Interviewer: The target is a C_GCAxxG_C_C family protein from unclassified Chloroflexota: MSEQASQRSLQLFRSGFFCAESVLLAIAESQGIQSNLIPRIATGFCSGISRNGGMCGAVSGGIMGIGLVAGRNSPSESLEPTFTLAQKLINAFEEQYGSVNCRQLIGCDLATESGQRYFMENNLMKHCLQYAEGATRLAISLIDGRSSG

The starting antibody Fv, numbered sequentially along its heavy (H:) and light (L:) chains, is: VH: EVQLQESGPSLVKPSQTLSLTCSVTGDSAFNDPWSWIRKFPGNKLEYMGYIKNEGKGRYHPSLKSRISITRDTSKNQYYLQLNSVTTEDTATYYCARKPIMYWGQGTSVTVSS VL: DIVLTQSPATLSVTPGDSVSLSCRASQSVASLLHWYQQKSHESPRLLIKYNSQHSSGIPSRFSGSGSGTDFTLSINSVETEDFGMYFCQQVLERPKTFGGGTKLEIK

The predicted pose of the binder on its target:
């Protein structure tokens, strides 16, 4: 259920995991998937891809979560199931929050000491919690919606 | 808190451009996208589009050739332009804040000769 | 475009009655559906987001249920301030679309 998974992503975030980790792990748990590679494959995607101003970790975590159920293990399999869901996640997130880019979402450059200070002093983590909750909800809704249509 | 006020002409002639302004007061919205929605006579609602954080608009496909949504962050204002209007564009126009869908007061626009 | 069909178009009730408003989507929207209220002479406001979450300050007598293609807004013990228009909106696919609305009016 997308509501339970989104609340779980918030719990994981508050416990010390970051955005991509929290979202991926919450989705994995909701799907009954366990792996010693989860959430560790997501760590580098946190904080706009390791503070590099890239894609929001909540979004990349959601895409990885979609990959757990719609991804492929062989080049002979179609990319379209995963691409379709990932595109819907990206578009819906952008429309809800205005961007999928970390730097644009939070308004500071985490690659710099002054940007990190600004982030901490202005409590911008509260927005990242909202992004994690939203991305988890979107991903689960899209995953569950596959079978009905 | 945050207040949204639409303004602009109440009467526009066919083939002209409709230009509306959304003025935002109160606490600044943290990097939120802003959207325009209109309500036709008969209570039909249409989501017209929104503006992204970097200033690019995304538009309803039926309006894409004649709509522009822009902003001036220094004035806390968001703008709608709709070109080549017809009487079918008669509606009440609302600006709205995302991701929490707060609506402005709305402004009625009639397109008539 | 995903078409949302709201029924009934008009619902006449006495304060204190409990009512259900239907929203049906032409294809699954999962749980990505919002409910708005528009009272006479007011702007629309968000009541329920993502099918079941209350917007800030919305009374508990409002609740959302359903999933996929069939959604219901329930109002337990309608109060006089509840009369007006109710709209559903899907936010899964572009273009985002609204239902045609249900008018809740006094009997």
């Amino acid at each position: 259920m997308s509501e339970q998974a989104s609340q779980r992503s918030l719990q994981l975030f508050r416990s010390g995991f970051f955005c991509a980790e929290s979202v991926l792990l919450a989705i994995a748990e909701s799907q009954g998937i366990q792996s010693n590679l989860i959430p560790r494959i997501a760590t580098g995607f946190c904080s706009g891809i390791s503070r590099n101003g890239g894609m929001c970790g909540a979004v990349s975590g959601g895409i990885m979560g979609i990959g757990l159920v719609a991804g492929r293990n062989s080049p002979s399999e179609s990319l379209e199931p995963t691409f379709t869901l990932a595109q819907k996640l990206i578009n819906a997130f952008e429309e809800q929050y205005g961007s999928v880019n970390c730097r644009q979402l939070i308004g500071c450059d985490l690659a710099t000491e002054s940007g990190q200070r600004y982030f901490m002093e202005n409590n911008l983590m509260k927005h990242c919690l909202q992004y994690a909750e939203g991305a988890t909800r979107l991903a689960i809704s899209l995953i569950d919606g596959r079978s009905s249509g | 808190e945050v207040q949204l006020q639409e303004s602009g002409p109440s009467l526009v002639k066919p083939s002209q451009t409709l230009s509306l302004t959304c003025s935002v007061t109160g606490d600044s919205a943290f990097n939120d996208p802003w959207s325009w929605i209109r309500k036709f006579p008969g209570n039909k609602l249409e989501y017209m589009g929104y503006i992204k954080n970097e200033g690019k608009g995304r538009y309803h496909p039926s309006l894409k050739s004649r709509i522009s949504i822009t902003r001036d962050t220094s004035k806390n204002q968001y703008y709608l332009q709709l070109n080549s209007v017809t009487t079918e564009d008669t509606a009440t126009y609302y600006c709205a804040r995302k991701p929490i869908m707060y609506w402005g007061q709305g402004t009625s626009v009639t397109v008539s000769s | 475009d995903i078409v949302l069909t709201q029924s009934p178009a008009t619902l006449s009730v006495t304060p204190g009655d409990s009512v259900s408003l239907s929203c049906r989507a032409s294809q699954s929207v999962a749980s990505l559906l919002h409910w708005y209220q528009q009272k006479s002479h007011e702007s629309p406001r968000l009541l329920i987001k993502y099918n079941s979450q209350h917007s800030s300050g919305i009374p508990s007598r409002f609740s959302g249920s359903g999933s996929g293609t069939d959604f219901t807004l329930s109002i337990n013990s309608v109060e006089t301030e509840d009369f007006g228009m109710y709209f559903c909106q899907q936010v899964l696919e572009r273009p985002k679309t609204f239902g045609g609305g249900t008018k809740l009016e006094i009997k």

Designer: All structures and outcomes here are model predictions, not measurements.

Interviewer: True or false: H:N31P, L:A30G and L:L32M would cost the binder some binding.

Designer: False; predicted binding improves greatly, and this variant becomes the parent. In CDR-H1, proline gives up a hydrogen bond to the backbone of target Q104. In CDR-L1, flexible L:M32 reaches target R137 as well as L138, and the backbone of L:S31 gains a hydrogen bond to target S141. Glycine next door may allow that fit, but no mutation is tested alone.

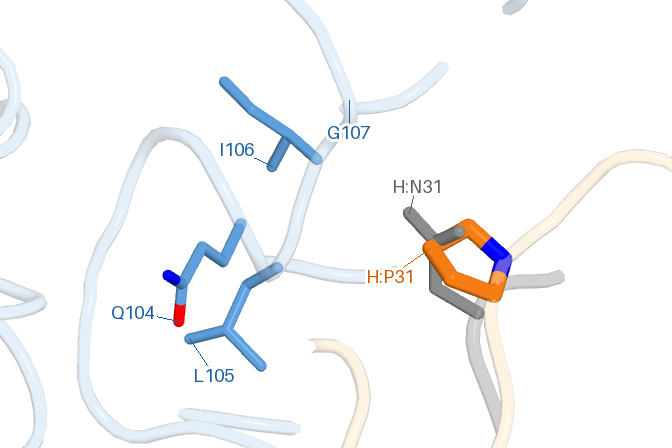
H:N31P beside target Q104 and L105, with the old side chain gray, the new one orange and the target blue. Each close-up shows one of several predicted models, with close polar atoms joined by dashes; the discussion ignores those that don't recur across predictions.

Interviewer: If we make H:P31Y, L:G30P and L:L92I, do we lose affinity?

Designer: Yes, predicted affinity falls sharply. The tyrosine finds no stable partner, while isoleucine in CDR-L3 still meets target L142. L:P30 adds contact with target S141 and G145, but the L:S31 backbone bond disappears, perhaps because proline stiffens the loop. H:F30 also leaves target H127.

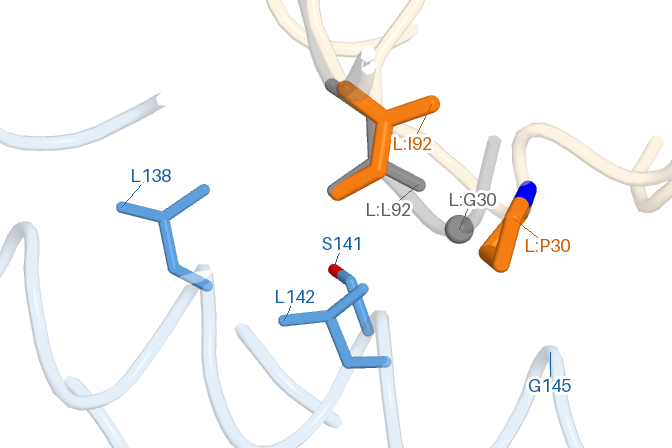
L:L92I and L:G30P with target L138, S141, L142 and G145.

Interviewer: Do H:Y50T, H:N53P, L:G30R and L:M32A leave binding intact?

Designer: No, modelled binding suffers badly, and no reliable complex emerges. In the parent's CDR-H2, H:Y50 hydrogen-bonds to target E94, and H:N53 pairs backbones with target G98. Threonine is probably too short to substitute, and proline lacks a backbone NH. Alanine also removes most of the side chain lying against target R137 and L138.

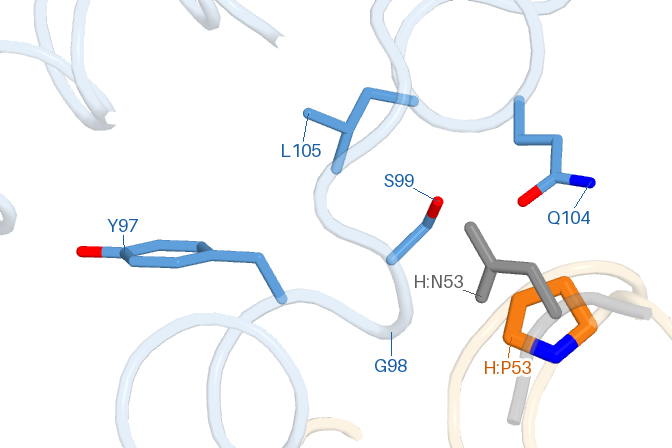
H:N53P overlaid on the parent's pose, near target G98, S99 and Q104.

Interviewer: If a variant had H:F30Y, H:P31V, L:V29L and L:R94L, would it lose grip?

Designer: Yes, its grip is expected to loosen. H:F30 rests against target L124 and H127, whereas the more polar tyrosine finds no lasting contact, and neither does H:V31. Leucine at L:94 in CDR-L3 touches target N91 and E95 but cannot form arginine's salt bridges to E94 and E95. Either loss could matter.

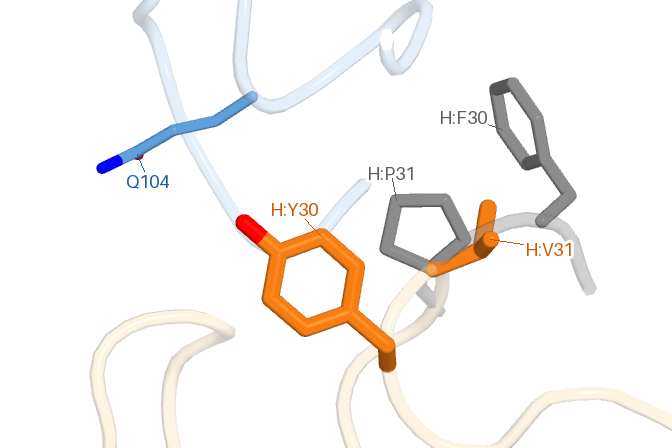
H:F30Y and H:P31V near target Q104, with the parent overlaid on the new pose.

Interviewer: True or false: H:P33T, L:Y50L and L:E93D would cost some binding.

Designer: True, the predicted loss is large, with no trustworthy pose. The parent's H:P33, in CDR-H1, sits against target Y97 and G98, and L:Y50, in CDR-L2, lies against target R137. Losing these rings may spoil both fits. Aspartate preserves the negative charge that pairs L:93 with target K88.

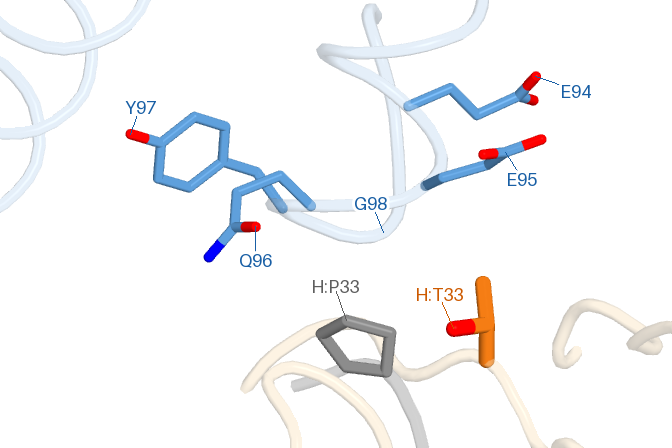
H:P33T beside target residues E94 through G98.

Interviewer: If we make H:Y50K, H:R58F, L:S28I and L:E93Q, do we lose affinity?

Designer: Yes, computed affinity drops steeply, and the binder's placement is uncertain. Phenylalanine cannot keep the salt bridge from H:R58, in CDR-H2, to target E94, nor glutamine the one to K88. Lysine might seem suited to target E94 and E95, but it sacrifices tyrosine's broad ring. L:S28 makes little contact to begin with.

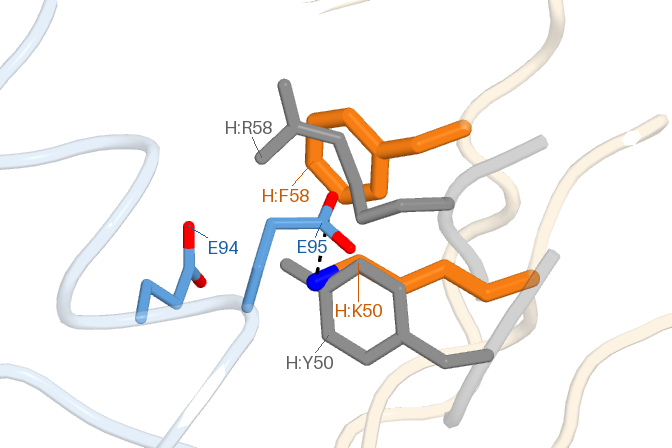
H:Y50K and H:R58F with target E94 and E95.

Interviewer: Do H:P33A, H:E54D and L:K96L leave binding intact?

Designer: No, they impair it in the model. Alanine only grazes target Y97 and G98, and leucine in CDR-L3 largely loses lysine's contact with the acidic target E95. H:K98 picks up a salt bridge to E95, but H:Y50 loses its bond to E94. H:54 stays marginal near target Q104.

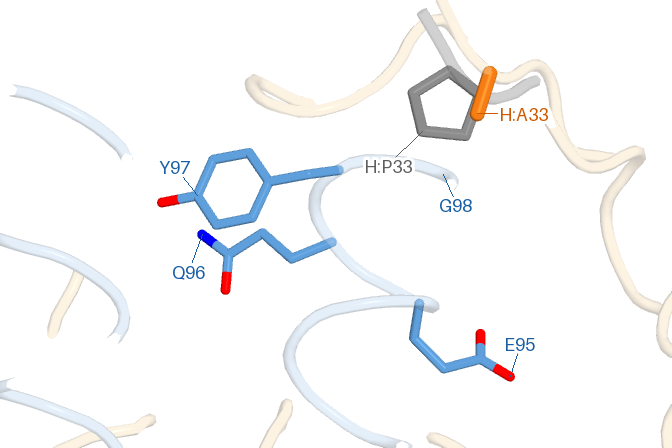
H:P33A with target E95, Q96, Y97 and G98.

Interviewer: Would a variant with L:G30T, L:Y50M and L:R94N lose grip?

Designer: Yes, its predicted grip is far looser, and no dependable pose remains. Asparagine is shorter than arginine and uncharged, so it cannot form salt bridges to target E94 and E95. Methionine removes the aromatic face beside target R137, and threonine may restrict CDR-L1.

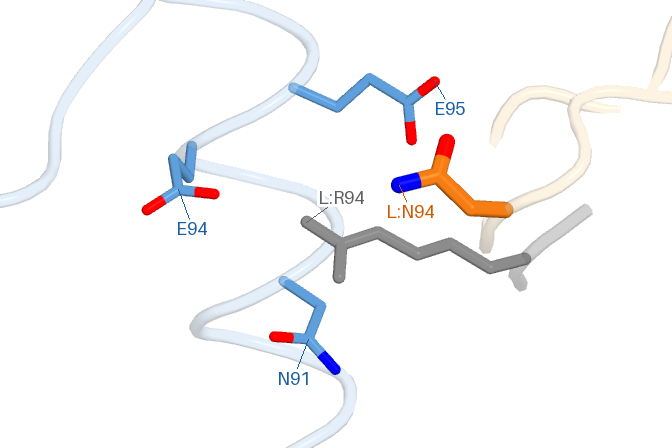
L:R94N overlaid on the parent's pose, with target N91, E94 and E95.

Interviewer: True or false: H:P33A, H:M101E and L:K96L would cost some binding.

Designer: True, binding is predicted to weaken. Alanine and leucine again make only faint contact, with target G98 and E95 respectively. Glutamate in CDR-H3 loses methionine's light touch on target Q96. The repeated pair looks suspect, though I cannot separate its members.

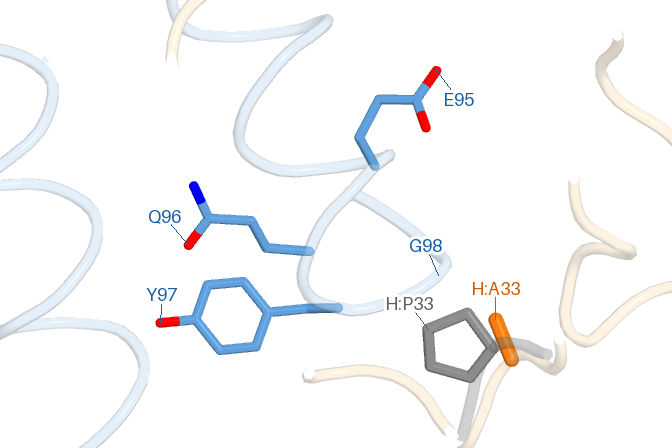
H:P33A near target residues E95 through G98.

Interviewer: If we make H:R58D, L:G30S and L:Y50R, do we lose affinity?

Designer: Yes, expected affinity falls a long way, without a credible pose. In the parent's arrangement, aspartate would face the negative target E94, and arginine the positive R137. Repulsion at both sites is plausible, though serine could contribute too.

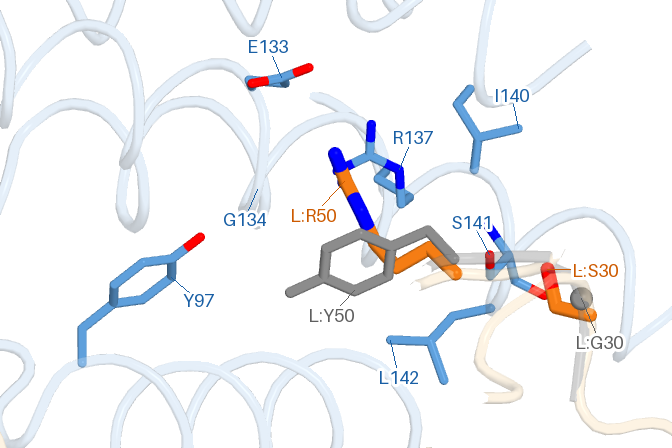
L:Y50R and L:G30S overlaid on the parent's pose, near target R137 and S141.

Interviewer: Do H:P33R, L:S28D and L:K96L leave binding intact?

Designer: No, predicted binding is much poorer, and the pose is unresolved. Arginine may be too bulky for proline's place against target Y97 and G98. Leucine again removes a positive charge beside target E95, while aspartate adds a negative one at the fringe, near target G145 and S148.

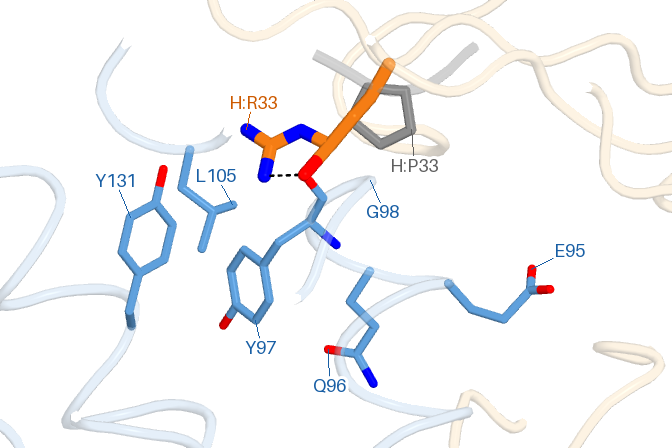
H:P33R with target residues including Y97, G98, L105 and Y131.

Interviewer: Would a variant with H:F30V, H:P33L, H:Y50H and H:R58H lose grip?

Designer: Yes, its modelled grip loosens. Valine scarcely reaches target H127, and leucine meets target E95 instead of Y97 and G98. The histidines keep neither the hydrogen bond nor the salt bridge to target E94. H:Y47 also loses E95 and H:N53 its backbone bond to G98, suggesting that the whole patch is disturbed.

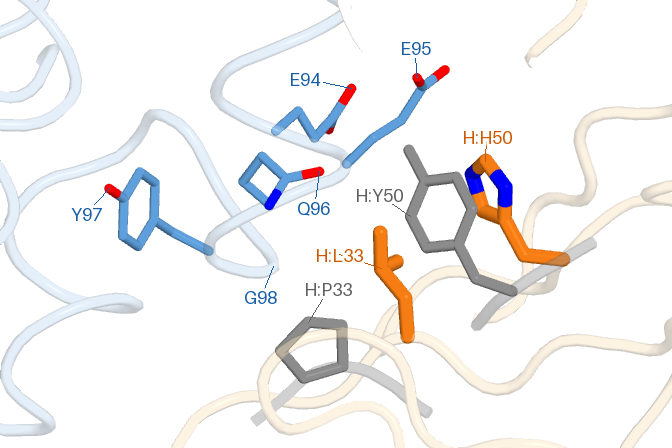
H:P33L and H:Y50H beside target residues E94 through G98.

Interviewer: True or false: H:K52S, H:P99G, L:V91S and L:E93D would cost some binding.

Designer: False; predicted binding improves, and this becomes the parent. H:S52, in CDR-H2, still touches target E94 but without lysine's salt bridge, and H:G99, in CDR-H3, has less contact with target Q96. L:S91 only brushes target A92, while L:D93 keeps the bridge to K88. H:E54 gains a hydrogen bond to target S99 and contact with Q104, though it also nears the like-charged E94. With such mixed changes, the contacts do not fully explain the gain.

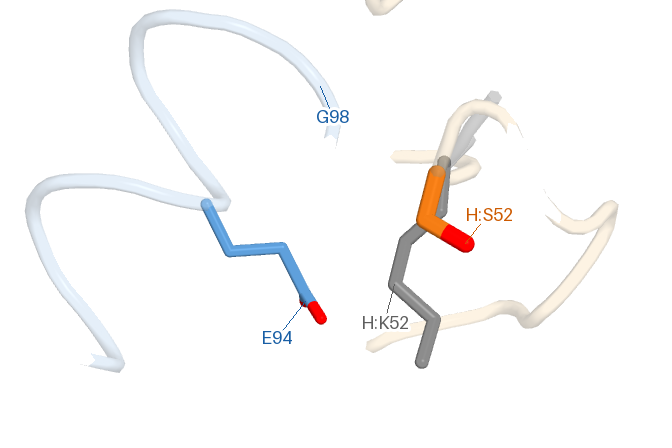
H:K52S with target E94 and G98.

Interviewer: If we make H:P33E, L:V29I and L:L92P, do we lose affinity?

Designer: Yes, predicted affinity drops heavily, leaving no convincing pose. Glutamate puts a negative charge in proline's place against target Y97 and G98, near the acidic E94 and E95. Proline at L:92 may distort CDR-L3 and lose leucine's contact with target L142. L:V29 hardly engages the target.

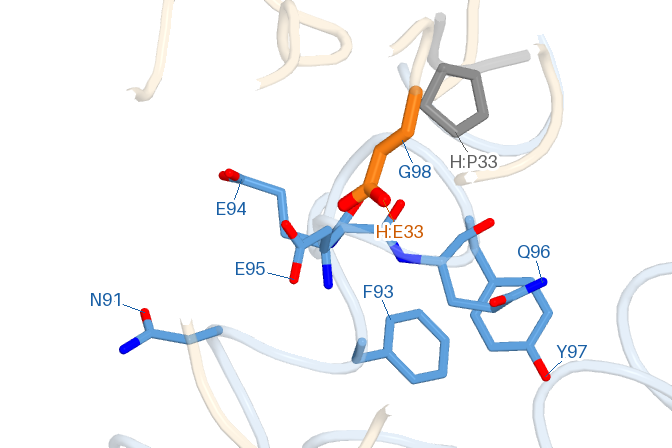
H:P33E overlaid on the parent's pose, near target E94, E95, Y97 and G98.

Interviewer: Which design comes out best?

Designer: The one carrying H:N31P, H:K52S, H:P99G, L:A30G, L:L32M, L:V91S and L:E93D. It has a confidently modelled interface and is predicted to bind far better than the start: VH: EVQLQESGPSLVKPSQTLSLTCSVTGDSAFPDPWSWIRKFPGNKLEYMGYISNEGKGRYHPSLKSRISITRDTSKNQYYLQLNSVTTEDTATYYCARKGIMYWGQGTSVTVSS VL: DIVLTQSPATLSVTPGDSVSLSCRASQSVGSMLHWYQQKSHESPRLLIKYNSQHSSGIPSRFSGSGSGTDFTLSINSVETEDFGMYFCQQSLDRPKTFGGGTKLEIK

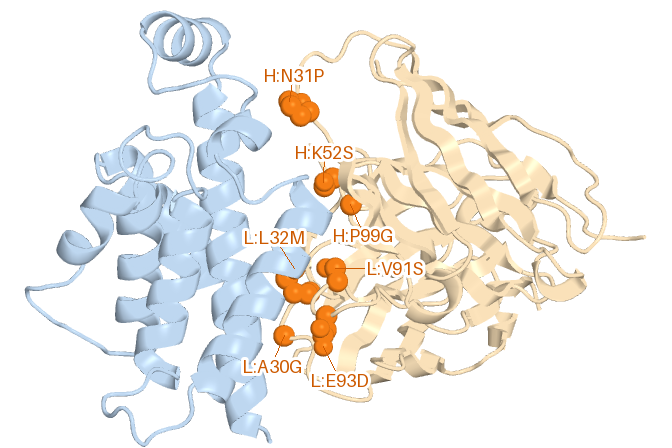
The final complex, with the target pale blue, the binder pale orange and side chains that differ from the start as orange spheres.

Interviewer: What does this target want from a binder?

Designer: The predictions favor hydrogen-bonding tyrosines and positive charges around the target's helical E94 and E95, supplied by H:Y47, H:Y50, H:R58, L:R94 and L:K96, although the charge at H:52 can go. Target K88 suits an acid at L:93. The neighboring Y97, G98 and S99 suit compact H:P33 and the backbone pairing of H:N53.

On the flanks, they favor aromatic H:F30 against target L124 and H127, and L:Y50 against R137. Nonpolar L:M32 and L:L92 cover target L138 and L142, while glycine at L:30 accompanies the L:S31 bond to S141.

They argue against replacing H:P33 or either Y50, removing the charge at H:58, L:94 or L:96, and enlarging L:G30. Because mutations always come in groups, these preferences remain inferences.